# Mutations in a nanobody paratope facing a bacterial rhodanese-domain protein

The target is a rhodanese domain-containing protein from Bacteria, and the binder is a nanobody. The site is largely greasy: leucines, valines, prolines and phenylalanines drawn from loops, helices and strands, with a few acidic and polar groups at its edges. A binder must cover this surface with nonpolar side chains of the right size, yet also satisfy the exposed polar backbone along loops and strand edges. Charge buried in the wrong place is costly, and so is a side chain that does not fit.

Target sequence: MGLKELFSPIPNISAADAKKYAEEHHEGDFVLLDVRQPMEYRHSHIPGAKLIPLPELFERVNELDLKKPVLVY

Starting nanobody sequence: QVKLEESGGGSVQTGGSLRLTCAASGRTSGISMMGWFRQAPGKEREFVSGIDRMGNILGYADSVKGRFTISRDNAKNTVDLQMNSLKPEDTAIYYCAAIVLLGLGRLVLLSLYWGQGTQVTVSS

This is the structural model for those sequences.
């Protein structure tokens, strides 16, 4: 395990890809997690997405239903 | 896929110091965030501090701010919590946690891993 593994970029999907996934799956079968800033969320977001800005995610992780797939955009 | 092992817990008197270490092993390449939570008897597990893959500190609980310092040692794949000026209220089981983000094609999935916990006891 090298140093680079701890600094690997955080993957994410585009809002368009997340929206397509949400349109193709039943509401309630996944958690859609918006990690953008609050202003971006208020401007527009995918219906049903939960907002946790990325800097707050670790502290607020217990707000997520981790028994479901969590999709991050 | 990721194993977290805590060390450094124990008993100290009020005003003392301890240093907790969390060592990550296994498939650590996807770890985006690591840090510490604690659970006192009869209370819910609470956030203590976190640090991301770039070394940015993700915050401190108000109750520990100014007394606890989180840091990382990239050569050892460890995250440490230096706990100074300990109080009886800091008595808890301290848990290391890690958030892993995994890319699967066009999807990103989030996983959460926990260590077994290490007891910290601060006597009056």
């Amino acid at each position: 395990m090298g140093l680079k593994e701890l600094f690997s970029p955080i993957p994410n999907i585009s809002a368009a890809d997340a929206k397509k996934y949400a349109e193709e799956h039943h509401e309630g079968d996944f958690v859609l997690l918006d990690v953008r800033q609050p202003m971006e969320y208020r401007h527009s977001h995918i219906p049903g997405a939960k907002l946790i800005p990325l800097p707050e995610l670790f502290e607020r992780v217990n707000e997520l239903d981790l028994k479901k797939p969590v999709l991050v955009y | 896929q990721v194993k977290l092992e805590e060390s450094g817990g124990g008993s100290v008197q009020t005003g003392g110091s301890l240093r907790l270490t969390c060592a990550a092993s296994g498939r650590t390449s996807g770890i985006s965030m690591m840090g510490w939570f604690r659970q006192a008897p009869g209370k819910e597990r609470e956030f203590v501090s976190g640090i991301d893959r770039m070394g940015n500190i993700l915050g401190y609980a108000d109750s520990v701010k100014g007394r606890f310092t989180i840091s990382r040692d990239n050569a050892k794949n460890t995250v440490d919590l230096q706990m100074n000026s300990l109080k009886p209220e800091d008595t808890a089981i301290y848990y290391c946690a890690a958030i892993v983000l995994l890319g699967l094609g066009r999807l990103v999935l989030l996983s959460l891993y926990w260590g077994q916990g290490t007891q910290v006891t601060v006597s009056s």

Residues are counted sequentially along each chain. In the starting model, nanobody M33, F37, F47, L58, A97 and I99 surrounded target F58. Further along CDR3, L101 met target P11, while L107, V108, L109 and L110 lay along the target strand segment L71 and V72 and its neighbors. Nanobody R106 formed a salt bridge with target D17. All structures here are modelled, and each change in affinity is a computed judgment from how well a structure prediction model rated the interface, not a laboratory measurement.

Step 1. The mutations were S29N/I99D/L110E. In the parent sequence, S29 in CDR1 had no steady target contact. In CDR3, I99 touched target L57, F58 and V61, and L110 touched L57, V70 and V72. Predicted affinity was much lower, and the parent sequence was kept. The model gave no reliable placement, so no new contacts can be read. Placing two acids where nonpolar side chains had met a nonpolar surface probably contributed, though the three changes were not separated.

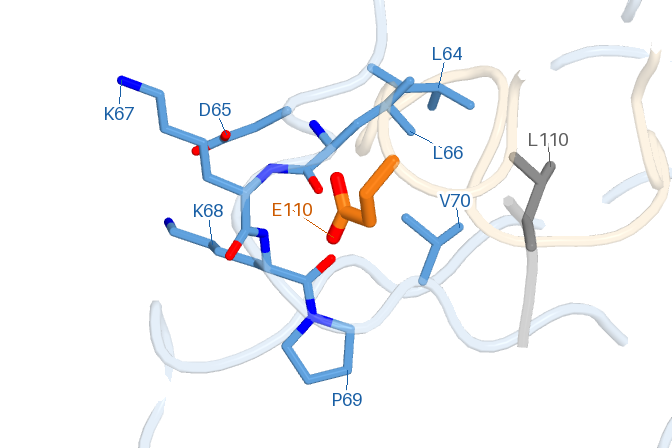
L110E is shown near target L66, P69 and V70, with the variant laid onto the earlier pose; the old side chain is gray, the new one orange and the target blue. Throughout, dashed lines are the polar contacts of just the one model drawn; the text goes by what most predictions agree on, which may be fewer bonds.

Step 2. A98V enlarged a small CDR3 side chain that only grazed target F58. Predicted affinity was essentially unchanged, so the parent sequence stayed as it was. V98 made the same marginal contact, while L58 lost its contact with F58 and I99 lost V61. The added bulk may have brought no benefit because it found no new partner.

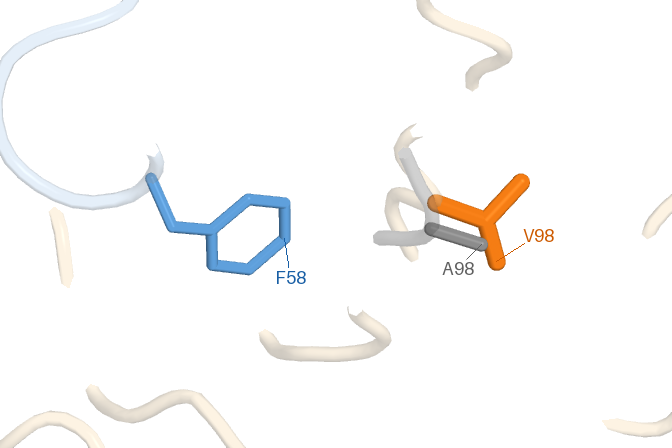
A98V is shown beside target F58.

Step 3. G103A added a methyl group in CDR3, at a position with no steady target contact. Predicted affinity was higher, and G103A was carried into the parent sequence. A103 now rested against target P11. As the only mutation made, it can be credited with the gain, which probably reflects a small nonpolar contact.

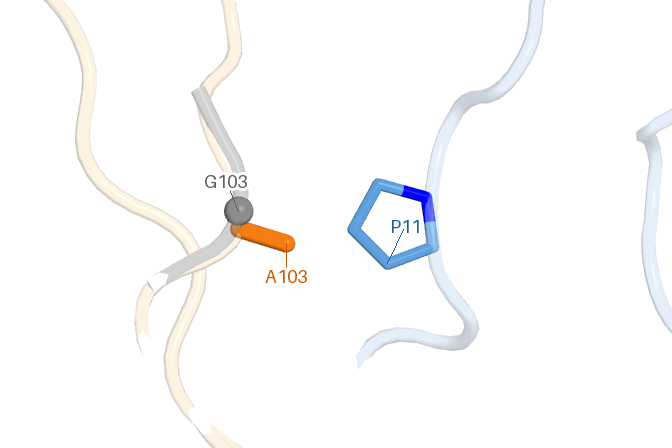
G103A is shown beside target P11.

Step 4. L109P replaced a CDR3 leucine that lay against target L71. The result was lower predicted affinity, and L109 was retained. P109 made only marginal contact with V70 and L71. Proline is smaller than leucine and restricts the backbone, so the loss likely reflects poorer contact, a strained loop or both.

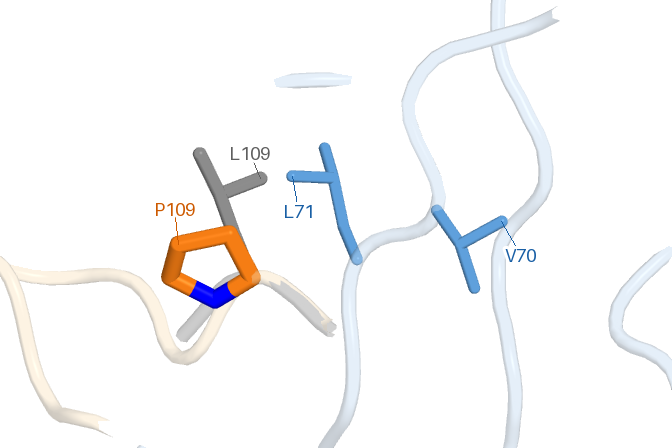
L109P is shown near target V70 and L71.

Step 5. Four mutations were made together: N56R/A97R/I99L/L109Q. N56 in CDR2 had no steady contact; in CDR3, A97 touched target F58, I99 touched L57, F58 and V61, and L109 touched L71. Predicted affinity was much higher, and all four entered the parent sequence. The R56 side chain hydrogen-bonded to the backbone of target F7, R97 kept F58 and gained a hydrogen bond to N62, L99 held L57 and F58, and Q109 hydrogen-bonded to the backbone of L66. The whole pose shifted, bringing S32 and D52 to target P9 and L107 to P69, while A103 lost P11 and R106 lost its close contact with D17. New polar contacts around a preserved nonpolar center may explain the gain, but no single mutation can claim it.

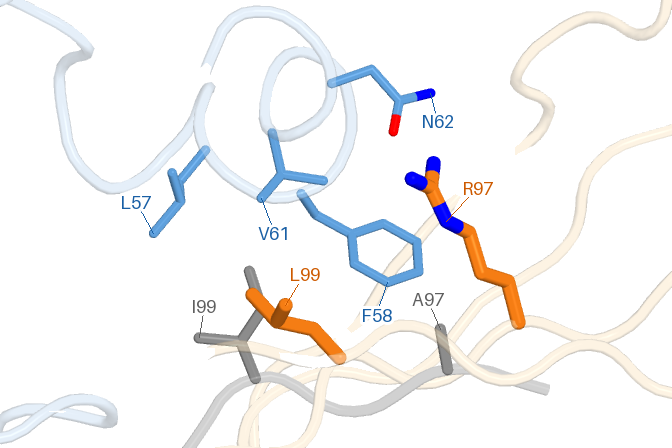
I99L and A97R are shown near target L57, F58, V61 and N62.

Step 6. M54N/R56N/R97A altered two CDR2 residues and one in CDR3. M54 had touched target F7 and S8, R56 had bonded to the F7 backbone, and R97 had contacted F58 and N62. Predicted affinity was lower, leaving the parent sequence in place. N54 and N56 made no steady contact, and A97 kept only F58. R53 also lost its hydrogen bond to the S8 backbone, and L112 lost L66. Loss of the two arginines' hydrogen bonds is a plausible cause.

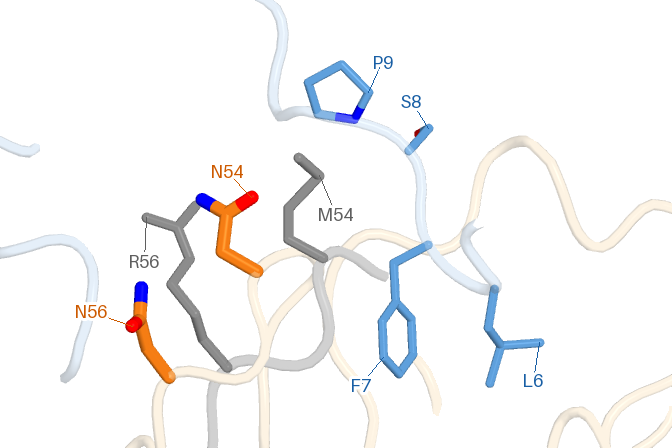
M54N and R56N are shown near target F7, S8 and P9.

Step 7. The mutations were G35V/R56S/R106Y/L110M. G35 in CDR1 barely reached target F58, R56 bonded to the F7 backbone, R106 sat loosely near D17, Y21 and L71, and L110 touched L66 and V70. Predicted affinity fell sharply, and none was kept. Several contacts actually grew: V35 met F58, Y106 met I13 and Y21, and M110 added I10. Against this, S56 lost F7, and both F47 and L58 lost F58. The added bulk of V35 may have disturbed the packing around F58, but the contacts do not settle the matter.

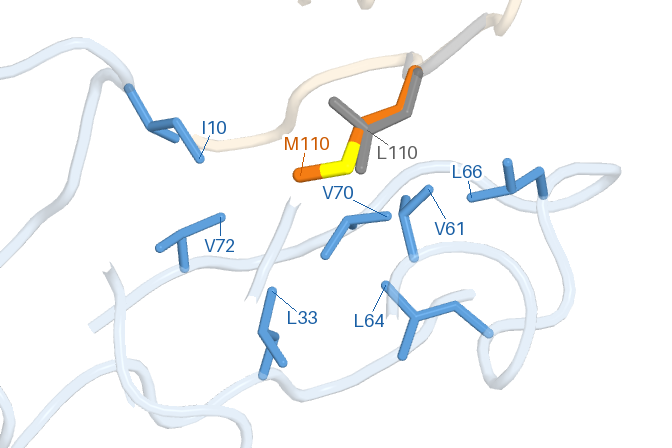
L110M is shown among target I10, L66 and V70.

Step 8. R97E/L99P/L107E changed three CDR3 residues. R97 touched target F58 and N62, L99 touched L57 and F58, and L107 lay among Y21, P69, V70 and L71. Predicted affinity was much lower, so the parent sequence was unchanged. No dependable pose emerged. An acid in place of L107 would probably suit those mostly nonpolar neighbors poorly, although the other two mutations may also have contributed.

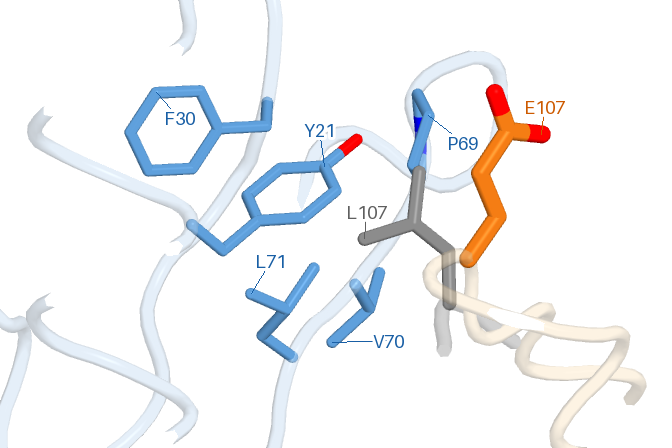
L107E is shown near target Y21, P69, V70 and L71.

Step 9. S32E/G50S/L99R affected all three CDRs. The S32 side chain had bonded to the backbone of target P9, G50 had only grazed F58, and L99 had covered L57 and F58. None of the three was adopted: predicted affinity was much lower, with no trustworthy placement of the complex. The charge of R99 facing nonpolar L57 and F58 is a likely problem, but its share cannot be isolated.

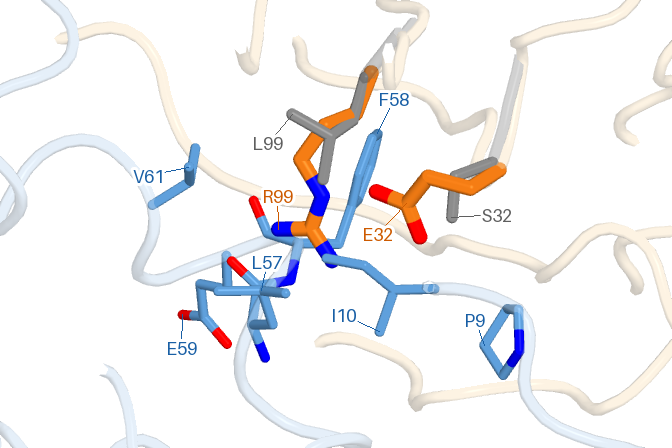
L99R and S32E are shown near target P9, L57 and F58, with the variant laid onto the earlier pose.

Step 10. S32G/R53Q/L58I made modest changes in CDR1 and CDR2. S32 bonded to the P9 backbone, R53 bonded to the backbones of S8 and P9 while touching P9, and L58 touched F58. Predicted affinity was about the same, and the parent sequence was retained. G32 lost its contact, but Q53 kept P9 and I58 kept F58. That retention may explain the small net effect, even though L99 lost L57 and V108 lost V70.

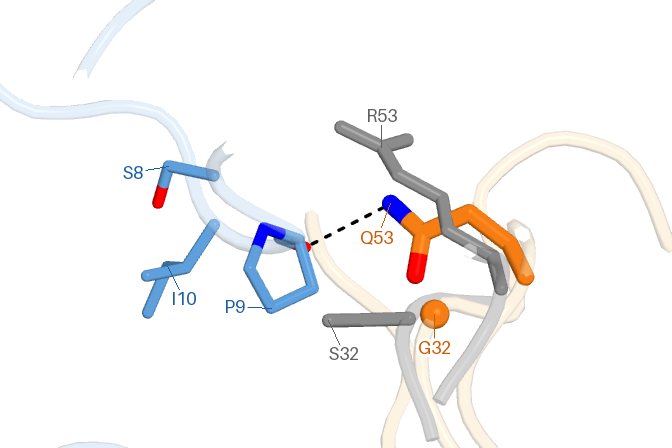
R53Q and S32G are shown near target S8 and P9.

Step 11. The set was M33W/D52L/V108E/Q109F. M33 touched target P9, L57 and F58; D52 touched P9; V108 touched P11 and V70, with a backbone-to-backbone hydrogen bond to V70; and Q109 bonded to the L66 backbone. Much lower predicted affinity followed, and the parent sequence stood. The interface could not be placed with confidence. Negative charge at E108, facing nonpolar P11 and V70, is one probable contributor among four.

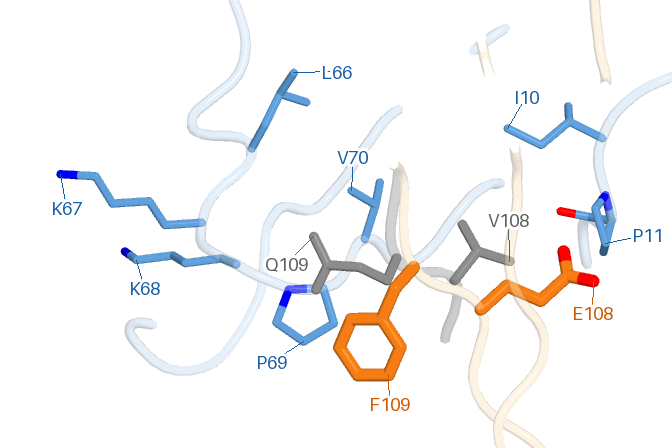
V108E and Q109F are shown near target P11, L66 and V70, with the variant laid onto the earlier pose.

Step 12. R56F/L99E/L107V replaced an arginine that bonded to the F7 backbone, a leucine on L57 and F58, and a leucine among Y21, P69, V70 and L71. The set was not carried forward, as predicted affinity was much lower. Again the model offered no dependable pose. E99 would bring negative charge to a nonpolar patch, a likely but unisolated cause.

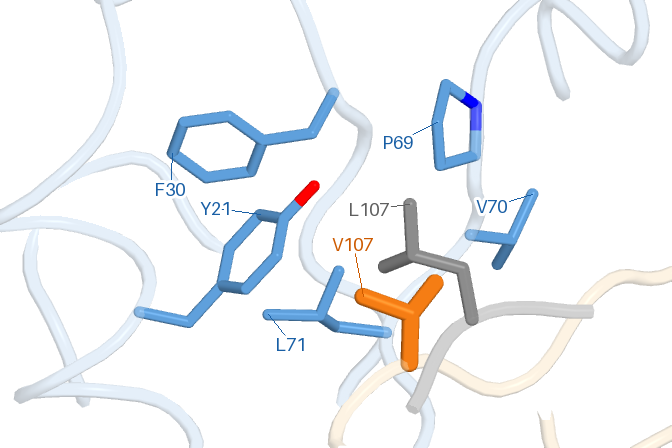
L107V is shown near target Y21, P69, V70 and L71.

Step 13. S32T/R56Y/V108T/L112N was tested next. S32 and R56 had bonded to the backbones of P9 and F7, V108 had touched P11 and V70, and L112 had touched V61 and L66. Predicted affinity was lower, and the parent sequence remained. T32 and N112 made only marginal contacts, Y56 made none that was steady, and T108 kept just its backbone bond to V70. L99 gained V61 and A103 regained P11, but D52 lost P9. More polar side chains at 108 and 112 probably weakened nonpolar contact.

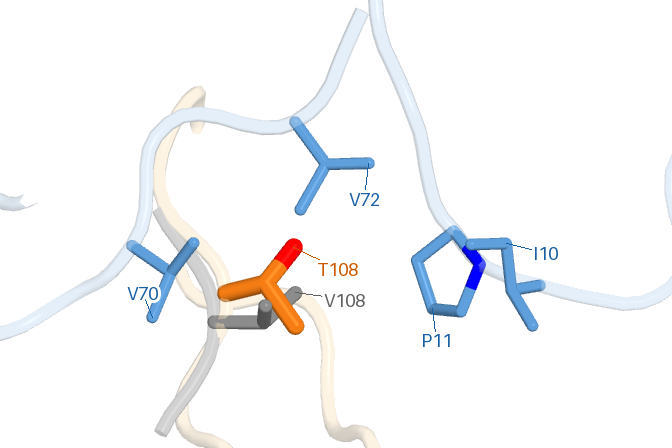
V108T is shown near target P11 and V70.

Step 14. M33W/G35V/A98F enlarged three side chains near target F58. M33 also touched P9 and L57, whereas G35 and A98 only grazed F58. Predicted affinity was much lower, and all three were set aside. No credible pose was found. Crowding around F58 is the likely reason, though which side chain mattered most is unknown.

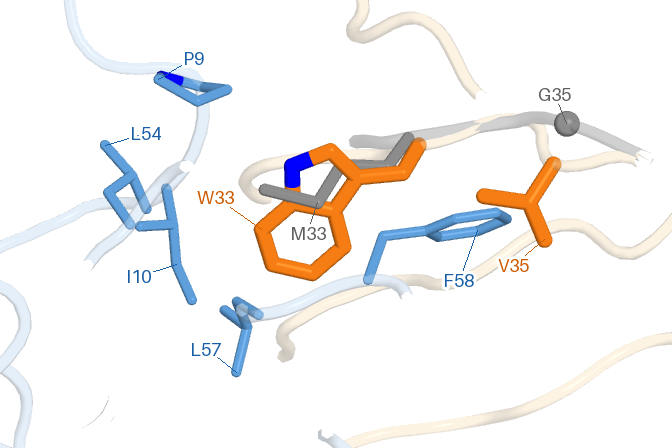
M33W and G35V are shown near target P9, L57 and F58, with the variant laid onto the earlier pose.

Step 15. The mutations were L58I/R97Y/L101P/L107Y. L58 met target F58, R97 met F58 and N62, L101 met I10 and P11, and L107 met Y21, P69, V70 and L71. Predicted affinity dropped by a large margin, so the parent sequence was kept. The complex had no reliable placement. Proline at 101 may have restricted the CDR3 backbone, but the combination leaves the cause open.

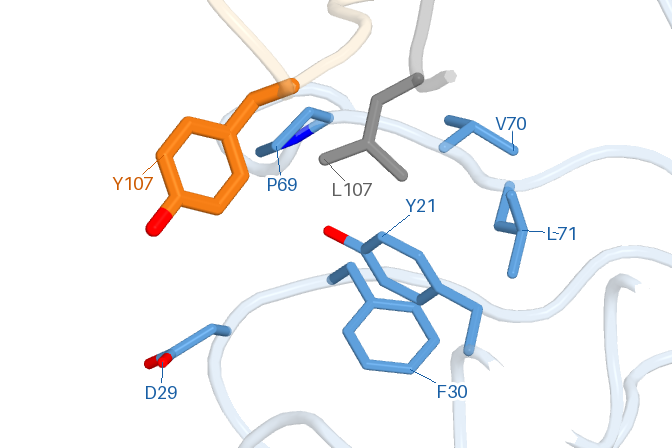
L107Y is shown near target Y21, P69, V70 and L71, with the variant laid onto the earlier pose.

Step 16. M54N was made alone, replacing a CDR2 methionine that touched target F7 and S8. Predicted affinity was about the same, and M54 was retained. The N54 side chain hydrogen-bonded to the F7 backbone and still touched F7, while R53 lost its bond to the S8 backbone. The new polar contact may have offset what was lost. It also suggests that the drop in step 6 owed more to the other two mutations.

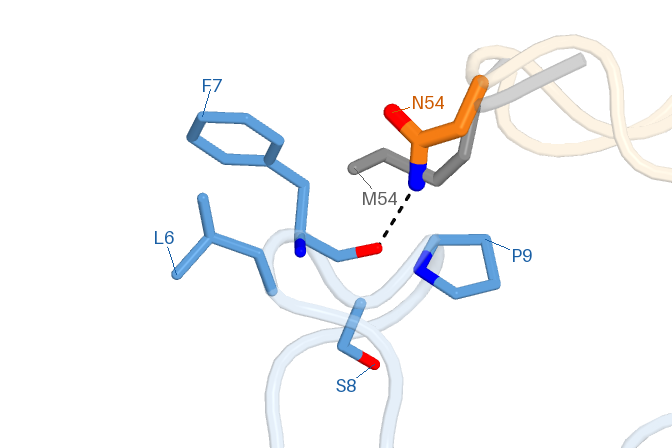
M54N is shown near target F7 and S8.

Step 17. R53L/M54I/V108F put three nonpolar side chains in place of R53, which bonded to the S8 and P9 backbones, M54, which touched F7 and S8, and V108, which touched P11 and V70. Predicted affinity was lower, with no change to the parent sequence. L53 barely met P9 and I54 kept only F7. F108 kept P11 and the backbone bond to V70. Loss of R53's hydrogen bonds is a reasonable, unproven explanation.

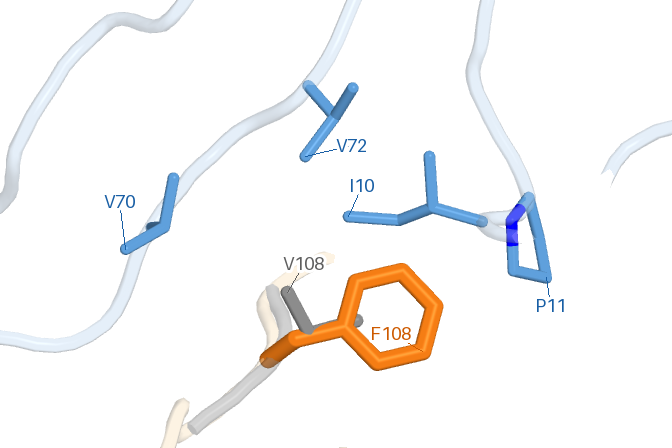
V108F is shown near target P11 and V70.

Step 18. L101M/R106K/L110F changed three CDR3 residues. L101 touched target I10 and P11, R106 sat loosely near D17, Y21 and L71, and L110 touched L66 and V70. Predicted affinity was higher, and all three mutations joined the parent sequence. M101 kept its contacts, K106 settled against Y21, and F110 reached L33, L57, V61, L64, L66, V70 and V72. S32 lost its bond to P9. The broader nonpolar contact of F110 likely helped, but the trio was not separated.

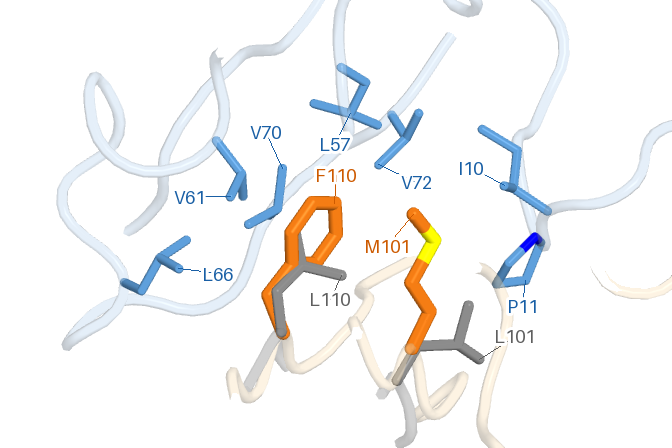
L110F and L101M are shown near target I10, P11, L66, V70 and V72.

The product of step 18 was the best design overall, with much higher predicted affinity than the starting nanobody.

Final nanobody sequence: QVKLEESGGGSVQTGGSLRLTCAASGRTSGISMMGWFRQAPGKEREFVSGIDRMGRILGYADSVKGRFTISRDNAKNTVDLQMNSLKPEDTAIYYCRALVMLALGKLVQFSLYWGQGTQVTVSS

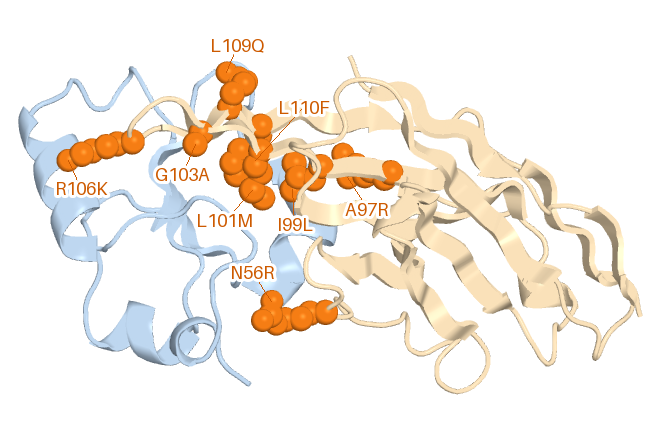
The whole final complex is shown with the target pale blue, the nanobody pale orange and side chains that differ from the start as orange spheres.

What this target wants from a binder, as far as the predictions show, is a nonpolar CDR3 with polar contacts at its margins. Nanobody positions 99, 101, 107 and 110 carry much of the interface. The models favor leucine at 99 and 107, leucine or methionine at 101, and a large aromatic at 110, where phenylalanine spans the target's nonpolar cluster. Valine suits 108, leucine suits 112, and a small alanine at 103 is supported by a mutation tested alone.

Around target F58, the predictions favor M33 and an aliphatic residue at 58, with little added bulk at 35 or 98. Arginine at 97 can pair contact with F58 with a hydrogen bond to N62. In CDR2, arginine or glutamine at 53 can bond to the target loop backbone, and position 54 tolerates methionine or asparagine. Arginine at 56 came in with a large gain, and every set that replaced it lost affinity in the models, but its own effect was never isolated.

The predictions advise against acids at 97, 99, 107, 108 and 110, and against charge of either sign at 99, though these always appeared in combinations. Proline at 109 lowered predicted affinity by itself; prolines at 99 and 101 failed only in company. Glutamine at 109 is favored more tentatively, since it arrived with three other mutations.